Mutating a minibinder against a Roseobacteraceae carrier domain

The target is a carrier domain-containing protein from Roseobacteraceae.

Target sequence, possibly one domain of the protein: MTPVSYDDAYKVMQEIFEDLADDLGEDEIDLKPESKVLDLGVESISLVYLISELQQNYGLGDQLFRKMREEDQLLKDMTVDDILKAVVALSARQNA

Starting binder: SVKSYKKILKRLEERHPELLAQFLEAREEAKEKYQDELEELEEELEELDEEDEEEIEEIKSLIKELKRLISLADFSFFLDSLANN

Predicted complex (target, then binder):
Amino acid sequence: MTPVSYDDAYKVMQEIFEDLADDLGEDEIDLKPESKVLDLGVESISLVYLISELQQNYGLGDQLFRKMREEDQLLKDMTVDDILKAVVALSARQNA
Amino acid sequence: SVKSYKKILKRLEERHPELLAQFLEAREEAKEKYQDELEELEEELEELDEEDEEEIEEIKSLIKELKRLISLADFSFFLDSLANN
């Protein structure tokens, strides 16, 4: 019952993208926390895959997608940092 | 590429089949809604005289904004469908 840290979520996200890039034979994506998700050059379906894998890895059900929808934040402004913070916050609710 | 897209689809189908189904349904809804609207605006633009400069710029601005919405539409529709269940 270990709380999820920001650094752990970041590492898992990097592993998901590295695995995906390796399978596709594409260059690795530079995942900086301040990078906007839409500026990563990935298709929408790749974002669905990423969020789905994070939810499965941390047992979040569909809560990460729902949290992204609940935020009064435009998708165009959403960053990698925003996603990682959401994973941490949702995981903390489960462990509390 | 088409090849990369098919591989991501296969992974999603294997690991998250229900989410993939919801995403594809949302994609079809978004495509229908915004593509028809975009075509309608493009037809309106073609019917305008060169002398209607203000209306031409207004329609061009709407087309530009709609194209931005289309680039995100499938993901946005997918998120909305999850919130409305």
């Amino acid at each position: 019952m270990t709380p999820v840290s920001y650094d752990d979520a970041y590492k898992v996200m990097q592993e998901i993208f590295e695995d995906l890039a390796d399978d596709l034979g594409e260059d690795e994506i530079d995942l900086k926390p301040e990078s906007k998700v839409l500026d990563l050059g990935v298709e929408s379906i790749s974002l669905v895959y990423l969020i789905s894998e994070l939810q499965q890895n941390y047992g979040l059900g569909d809560q990460l997608f729902r949290k992204m929808r609940e935020e009064d934040q435009l998708l165009k402004d959403m960053t990698v940092d925003d996603i990682l913070k959401a994973v941490v916050a949702l995981s903390a609710r489960q462990n509390a | 590429s088409v090849k990369s897209y098919k591989k991501i689809l296969k992974r999603l189908e294997e690991r998250h089949p229900e989410l993939l189904a919801q995403f594809l349904e949302a994609r079809e809804e978004a495509k229908e809604k915004y593509q028809d609207e975009l075509e309608e605006l493009e037809e309106e633009l073609e019917e305008l005289d060169e002398e209607d400069e203000e209306e031409i710029e207004e329609i061009k601005s709407l087309i530009k904004e709609l194209k931005r919405l289309i680039s995100l539409a499938d993901f946005s529709f997918f998120l909305d469908s999850l919130a409305n269940n």

Every structure and every change in binding here is a prediction, not a measurement.

Trial 1. Problem: Does R11K/L19A do anything to the starting design's binding? Solution: Not really, it is predicted to be neutral. On the binder's first helix, R11 forms salt bridges with the target's D19 and D23 and hydrogen bonds to its Y49. Lysine keeps the D23 bridge and still leans on Y49, perhaps enough to compensate. On the second helix, alanine gives up L19's contact with the target's F65. The starting design remains the incumbent, the best so far.

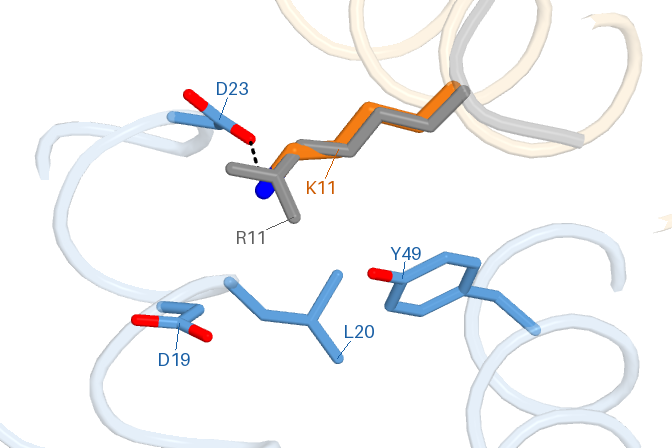
R11K beside the target's D19, D23 and Y49, with the old side chain gray, the new one orange and target residues blue. Only one of the repeated predictions is pictured each time, with dashes for its possible hydrogen bonds; the discussion ignores those that don't recur across predictions.

Trial 2. Problem: Would you expect F23K/D74S to loosen the binder's hold? Solution: Yes, the predicted hold loosens. In the incumbent, F23 on the second helix rests against the target's S44, I45 and V48, and D74 on the third hydrogen bonds to S44. The variant cannot be placed reliably, so its contacts are unknown. A charge on that mostly greasy patch is a plausible culprit, though D74S may contribute.

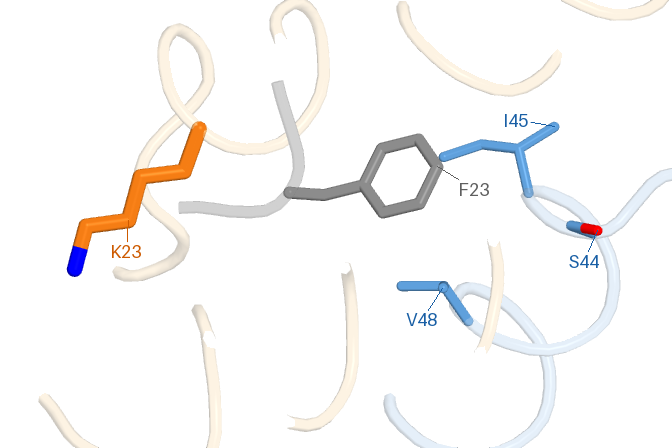
F23K with the target's S44, I45 and V48.

Trial 3. Problem: How does R11Y/L79F bind compared with the incumbent? Solution: More weakly, according to the prediction. Again there is no trustworthy bound structure to inspect. Tyrosine cannot reproduce R11's salt bridges, and phenylalanine may fit poorly where the third helix's L79 meets the target's F65, R69 and L75. Either could explain the loss.

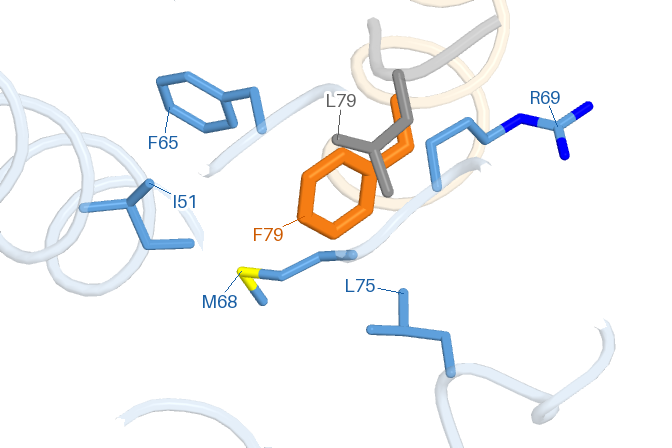
L79F among the target's F65, M68, R69 and L75.

Trial 4. Problem: Does Y5F/L82V make any difference to binding? Solution: Yes, it greatly strengthens predicted binding. F5 lies against the target's I45 just as tyrosine does, minus the hydroxyl. V82, near the end of the third helix, keeps leucine's contact with the target's F65 and its backbone hydrogen bond to R66, and also touches D62. Elsewhere, the binder's S1 and H16 gain hydrogen bonds to the target's E43 and Q56, while its L9 and F75 lose some packing. The trimmed side chains may let the helices seat better, but these modest shifts hardly explain so large a gain, and neither mutation can claim it alone. This variant becomes the incumbent.

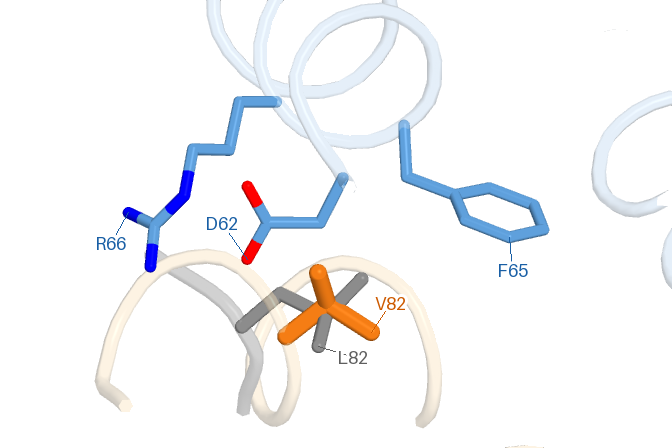
L82V with the target's D62, F65 and R66.

Trial 5. Problem: Should R11E/N85E loosen the binder's grip? Solution: Yes, the modelled grip is far looser. E11 retains only a contact with the target's Y49, losing the hydrogen bond to it and both salt bridges. It also brings a negative charge toward the target's D19 and D23, which probably repel it. The binder's last residue, 85, only grazes the target's R66 in either form, so suspicion falls on the charge reversal.

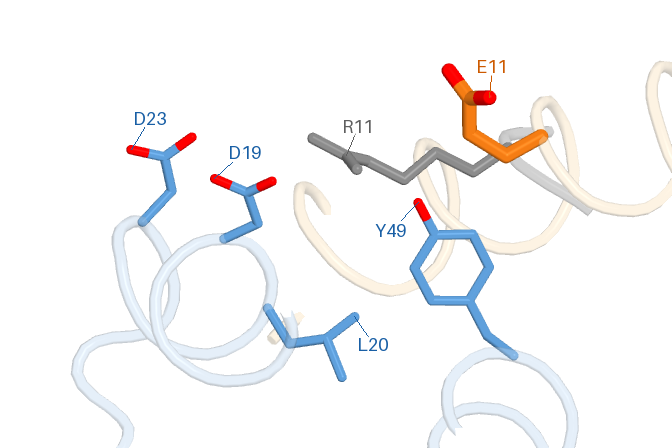
R11E with the target's D19, D23 and Y49.

Trial 6. Problem: How does the binding of L12K/D74E compare with the incumbent's? Solution: It is predicted to be weaker. L12, on the first helix, covers the target's I45, V48 and Y49. Lysine forms a salt bridge with the target's D19 and keeps Y49, but abandons the other two. Since E74 preserves the hydrogen bond to the target's S44, the likelier reading is that a new salt bridge does not repay the lost hydrophobic packing.

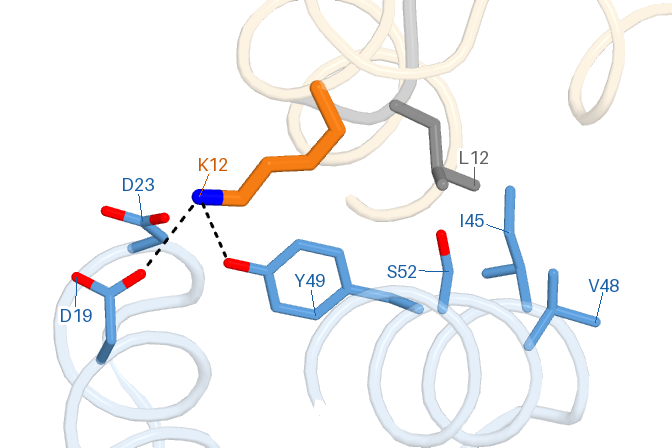
L12K with the target's D19, I45, V48 and Y49.

Trial 7. Problem: Does L19M/D74V affect binding at all? Solution: Yes, it strengthens computed binding. M19 touches the target's F65, as leucine does. V74 gives up the hydrogen bond to the target's S44 and only brushes that residue, while the binder's L9 and F75 regain their contacts with the target's I45 and F65. Flexible methionine may fit better, or removing a charge beside a hydrophobic patch may help; the trial cannot separate the two. Both join Y5F/L82V in the new incumbent.

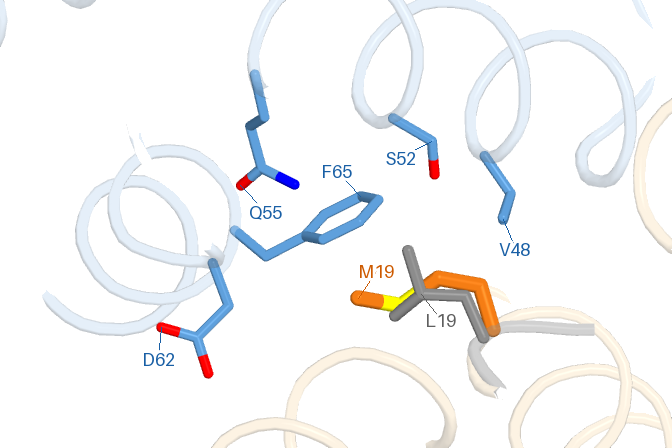
L19M with the target's V48, S52 and F65.

Trial 8. Problem: Would you expect S4T/F23T to slacken the hold? Solution: Yes, it slackens in the prediction. T4 does what serine does, touching the target's L24 and hydrogen bonding to E26. T23, however, reaches only the target's I45, whereas the phenyl ring also covers S44 and V48. Together with trial 2, this suggests that position 23 needs a large nonpolar side chain.

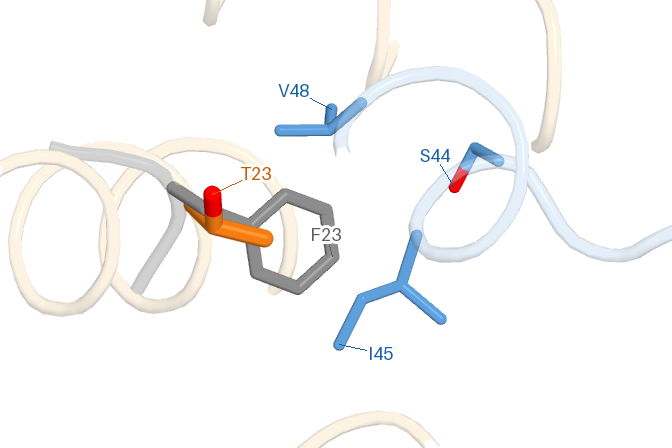
F23T with the target's S44, I45 and V48.

Trial 9. Problem: How does R11K/K64F bind relative to the incumbent? Solution: About equally well, as modelled. K11 bridges to both D19 and D23 on the target, though it lacks arginine's hydrogen bonds to Y49 and the D19 backbone. As in trial 1, the positive charge seems to be what counts. The binder's position 64, on the third helix, makes no lasting contact with either side chain. The incumbent stays.

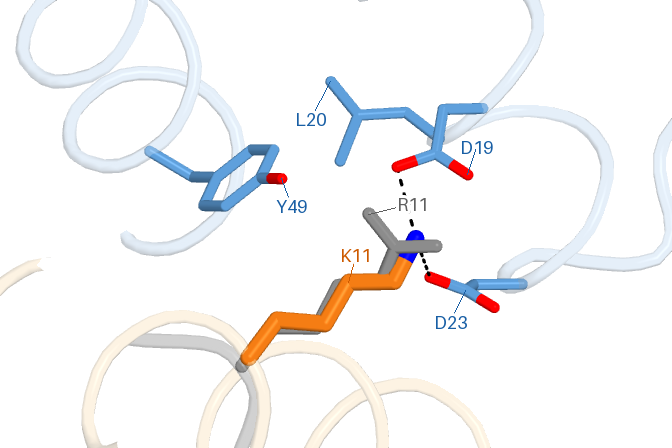
R11K with the target's D19, L20, D23 and Y49.

Trial 10. Problem: Does I8T/E42Q change binding? Solution: Not really, the predicted effect is neutral. I8, on the first helix, nestles against the target's L24, I45 and S46. Threonine keeps only I45 of these but hydrogen bonds to D23, which may offset the loss on this partly polar surface. Position 42, on the second helix, has no consistent target partner before or after. Neither mutation is kept.

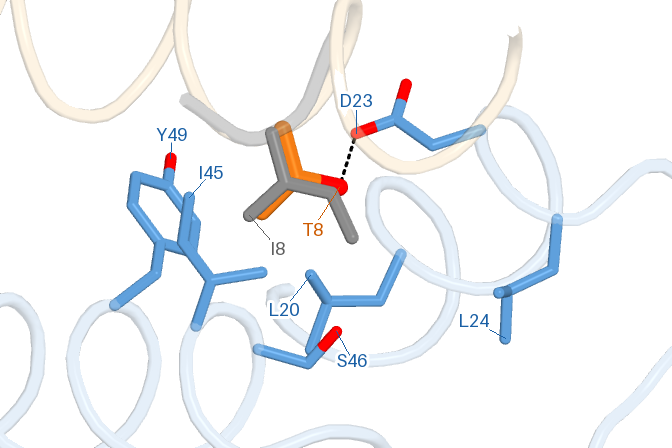
I8T with the target's D23, L24, I45 and S46.

Trial 11. Problem: Would K7R/K64F loosen the hold on the target? Solution: No, the computed hold is essentially unchanged. Like K7, R7 touches the target's L24 and hydrogen bonds to the D23 backbone, and it adds a salt bridge to D23. That may be worth little because the binder's R11 already pairs with this aspartate. F64 again finds no steady partner, and the incumbent stands.

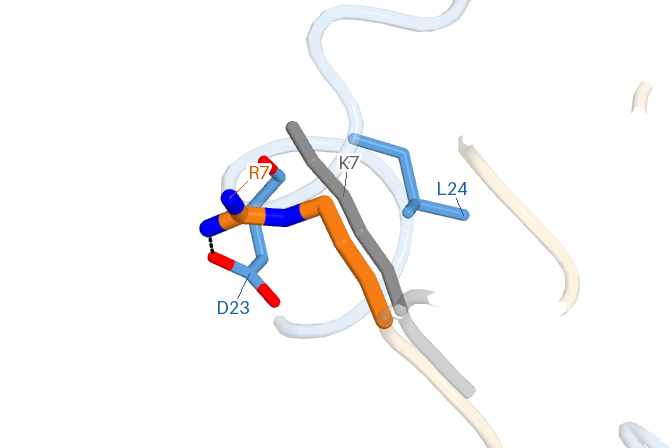
K7R with the target's D23 and L24.

Trial 12. Problem: How tightly does L12F/L79A bind next to the incumbent? Solution: Far more weakly, the prediction says. F12 touches the same target residues as leucine: I45, V48 and Y49. A79 keeps only the target's R69, losing F65, M68 and L75, which probably leaves a gap in the hydrophobic interface. The larger ring at 12 may not be harmless either, since the neighbouring R11 loses its salt bridge to the target's D19.

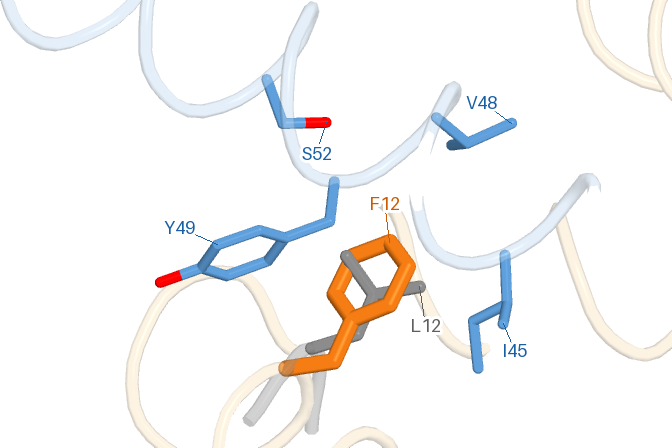
L12F with the target's I45, V48, Y49 and S52.

Trial 13. Problem: Does K7R/E58R do anything to binding? Solution: Not really, it is modelled as neutral. R7 again adds a salt bridge to the target's D23 without evident benefit. The charge reversal at 58, on the third helix, probably matters little because neither residue stays in touch with the target. Neither is carried forward.

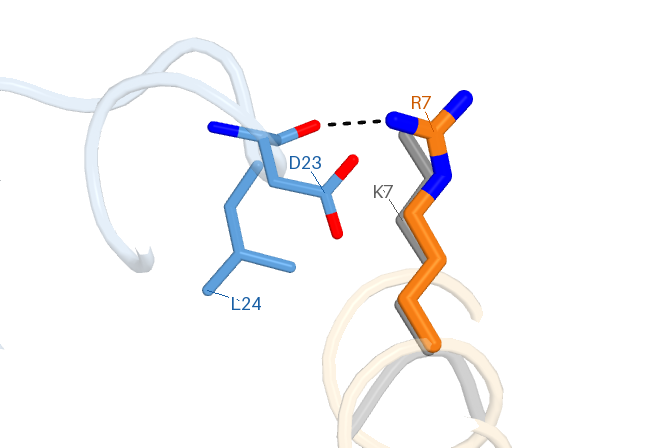
K7R next to the target's D23 and L24.

Trial 14. Problem: Would you expect R11V/R15H to weaken the grip? Solution: Yes, the predicted grip is much weaker. V11 touches only the target's Y49, with no salt bridges to D19 or D23. One turn along the helix, R15 pairs with the target's E53, which the shorter, mostly uncharged histidine hardly reaches. Losing both charged anchors probably explains the drop, though their shares are unknown.

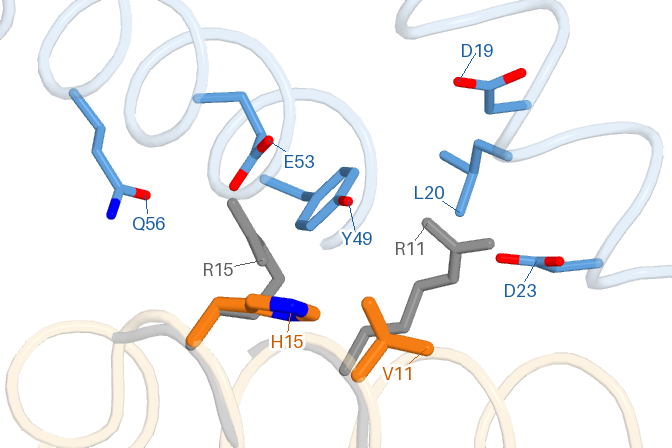
R11V/R15H with the target's D19, D23, Y49 and E53.

Trial 15. Problem: How does K7R/R11K compare with the incumbent? Solution: It is predicted to bind much the same. K11 maintains the salt bridges to the target's D19 and D23. R7 now merely rests against D23, without the backbone hydrogen bond or the L24 contact. Lysine and arginine appear largely interchangeable at both positions, and the incumbent is retained.

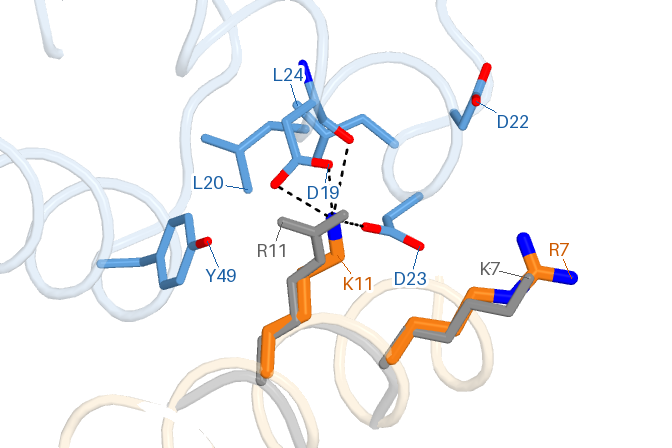
K7R/R11K with the target's D19, D23, L24 and Y49.

Trial 16. Problem: Does D80E/N85W have any effect on binding? Solution: Yes, it weakens predicted binding. D80, on the third helix, forms a salt bridge with the target's R69, which glutamate loses despite carrying the same charge. W85 settles against the target's D62, while the binder's V82 loses that contact and both V82 and A83 lose backbone hydrogen bonds to the target's R66. The bulky ring may dislodge the helix end, the lost bridge may matter, or both.

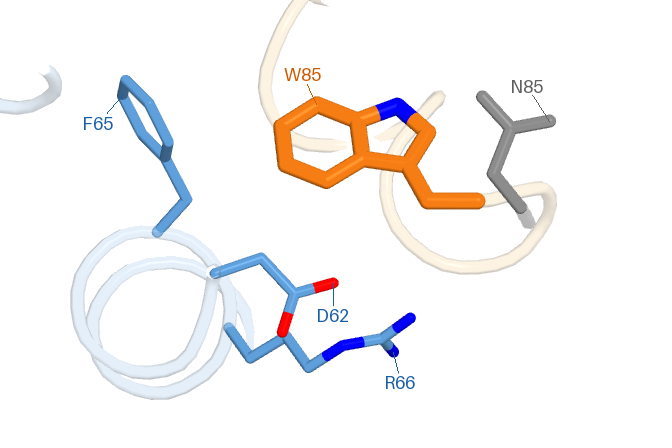
N85W with the target's D62, F65 and R66.

Trial 17. Problem: Should S4G/R68T loosen the binder's hold? Solution: No, the modelled hold is about the same. Glycine drops S4's hydrogen bond to the target's E26 and only skims L24. That bond also disappears in trials 1, 9, 10 and 15, so it looks dispensable. The binder's R68, on the third helix, only grazes the target's K76, leaving little for threonine to lose. The incumbent stays.

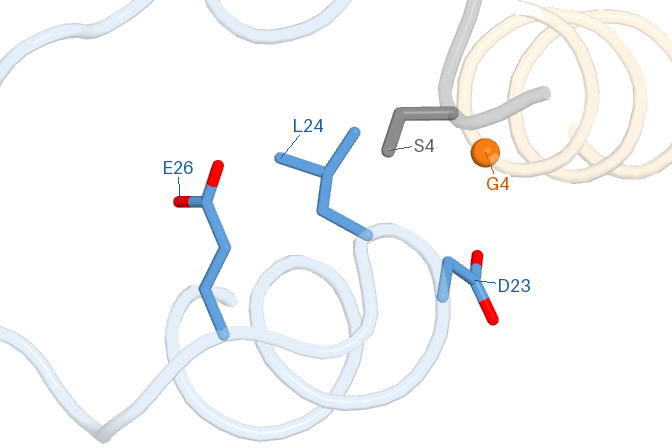
S4G with the target's D23, L24 and E26.

The best design overall is the trial 7 variant, Y5F/L19M/D74V/L82V, which has a confidently modelled interface and is predicted to bind far better than the starting design.

Final binder: SVKSFKKILKRLEERHPEMLAQFLEAREEAKEKYQDELEELEEELEELDEEDEEEIEEIKSLIKELKRLISLAVFSFFLDSVANN

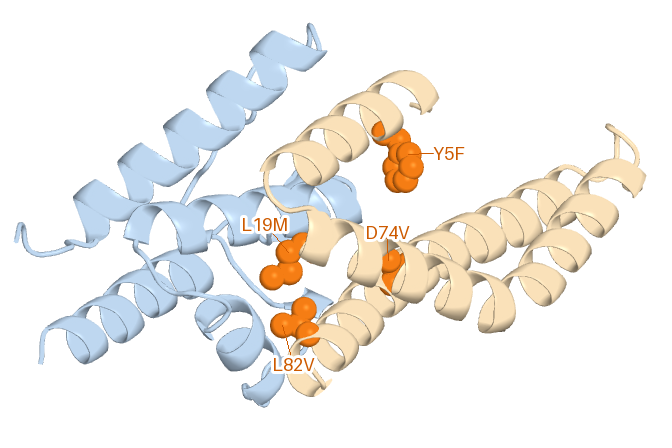
The final complex, with the target pale blue, the binder pale orange and side chains that differ from the start as orange spheres.

So what does this target want? The predictions favor hydrophobic cover over two adjoining patches. The binder's F5, I8, L9, L12 and F23 gather around the target's I45 and V48, while its M19, F75, F78, L79 and V82 surround the target's F65. Leucine at 12 and 79 and phenylalanine at 23 are the safest choices, although their replacements are only tested alongside other mutations. The gains come from F5 with V82, and from M19 with V74, so keep these as pairs.

Around that core, the predictions favor complementary charge: arginine or lysine at binder position 11 for the target's D19 and D23, and probably arginine at 15 for E53 and aspartate at 80 for R69. Binder positions 4, 7, 8, 42, 58, 64 and 68 look more forgiving. Avoid an acidic or uncharged residue at 11, lysine at 12 or 23, and small side chains at 23 or 79, and be wary of extra bulk at 12, 79 or 85.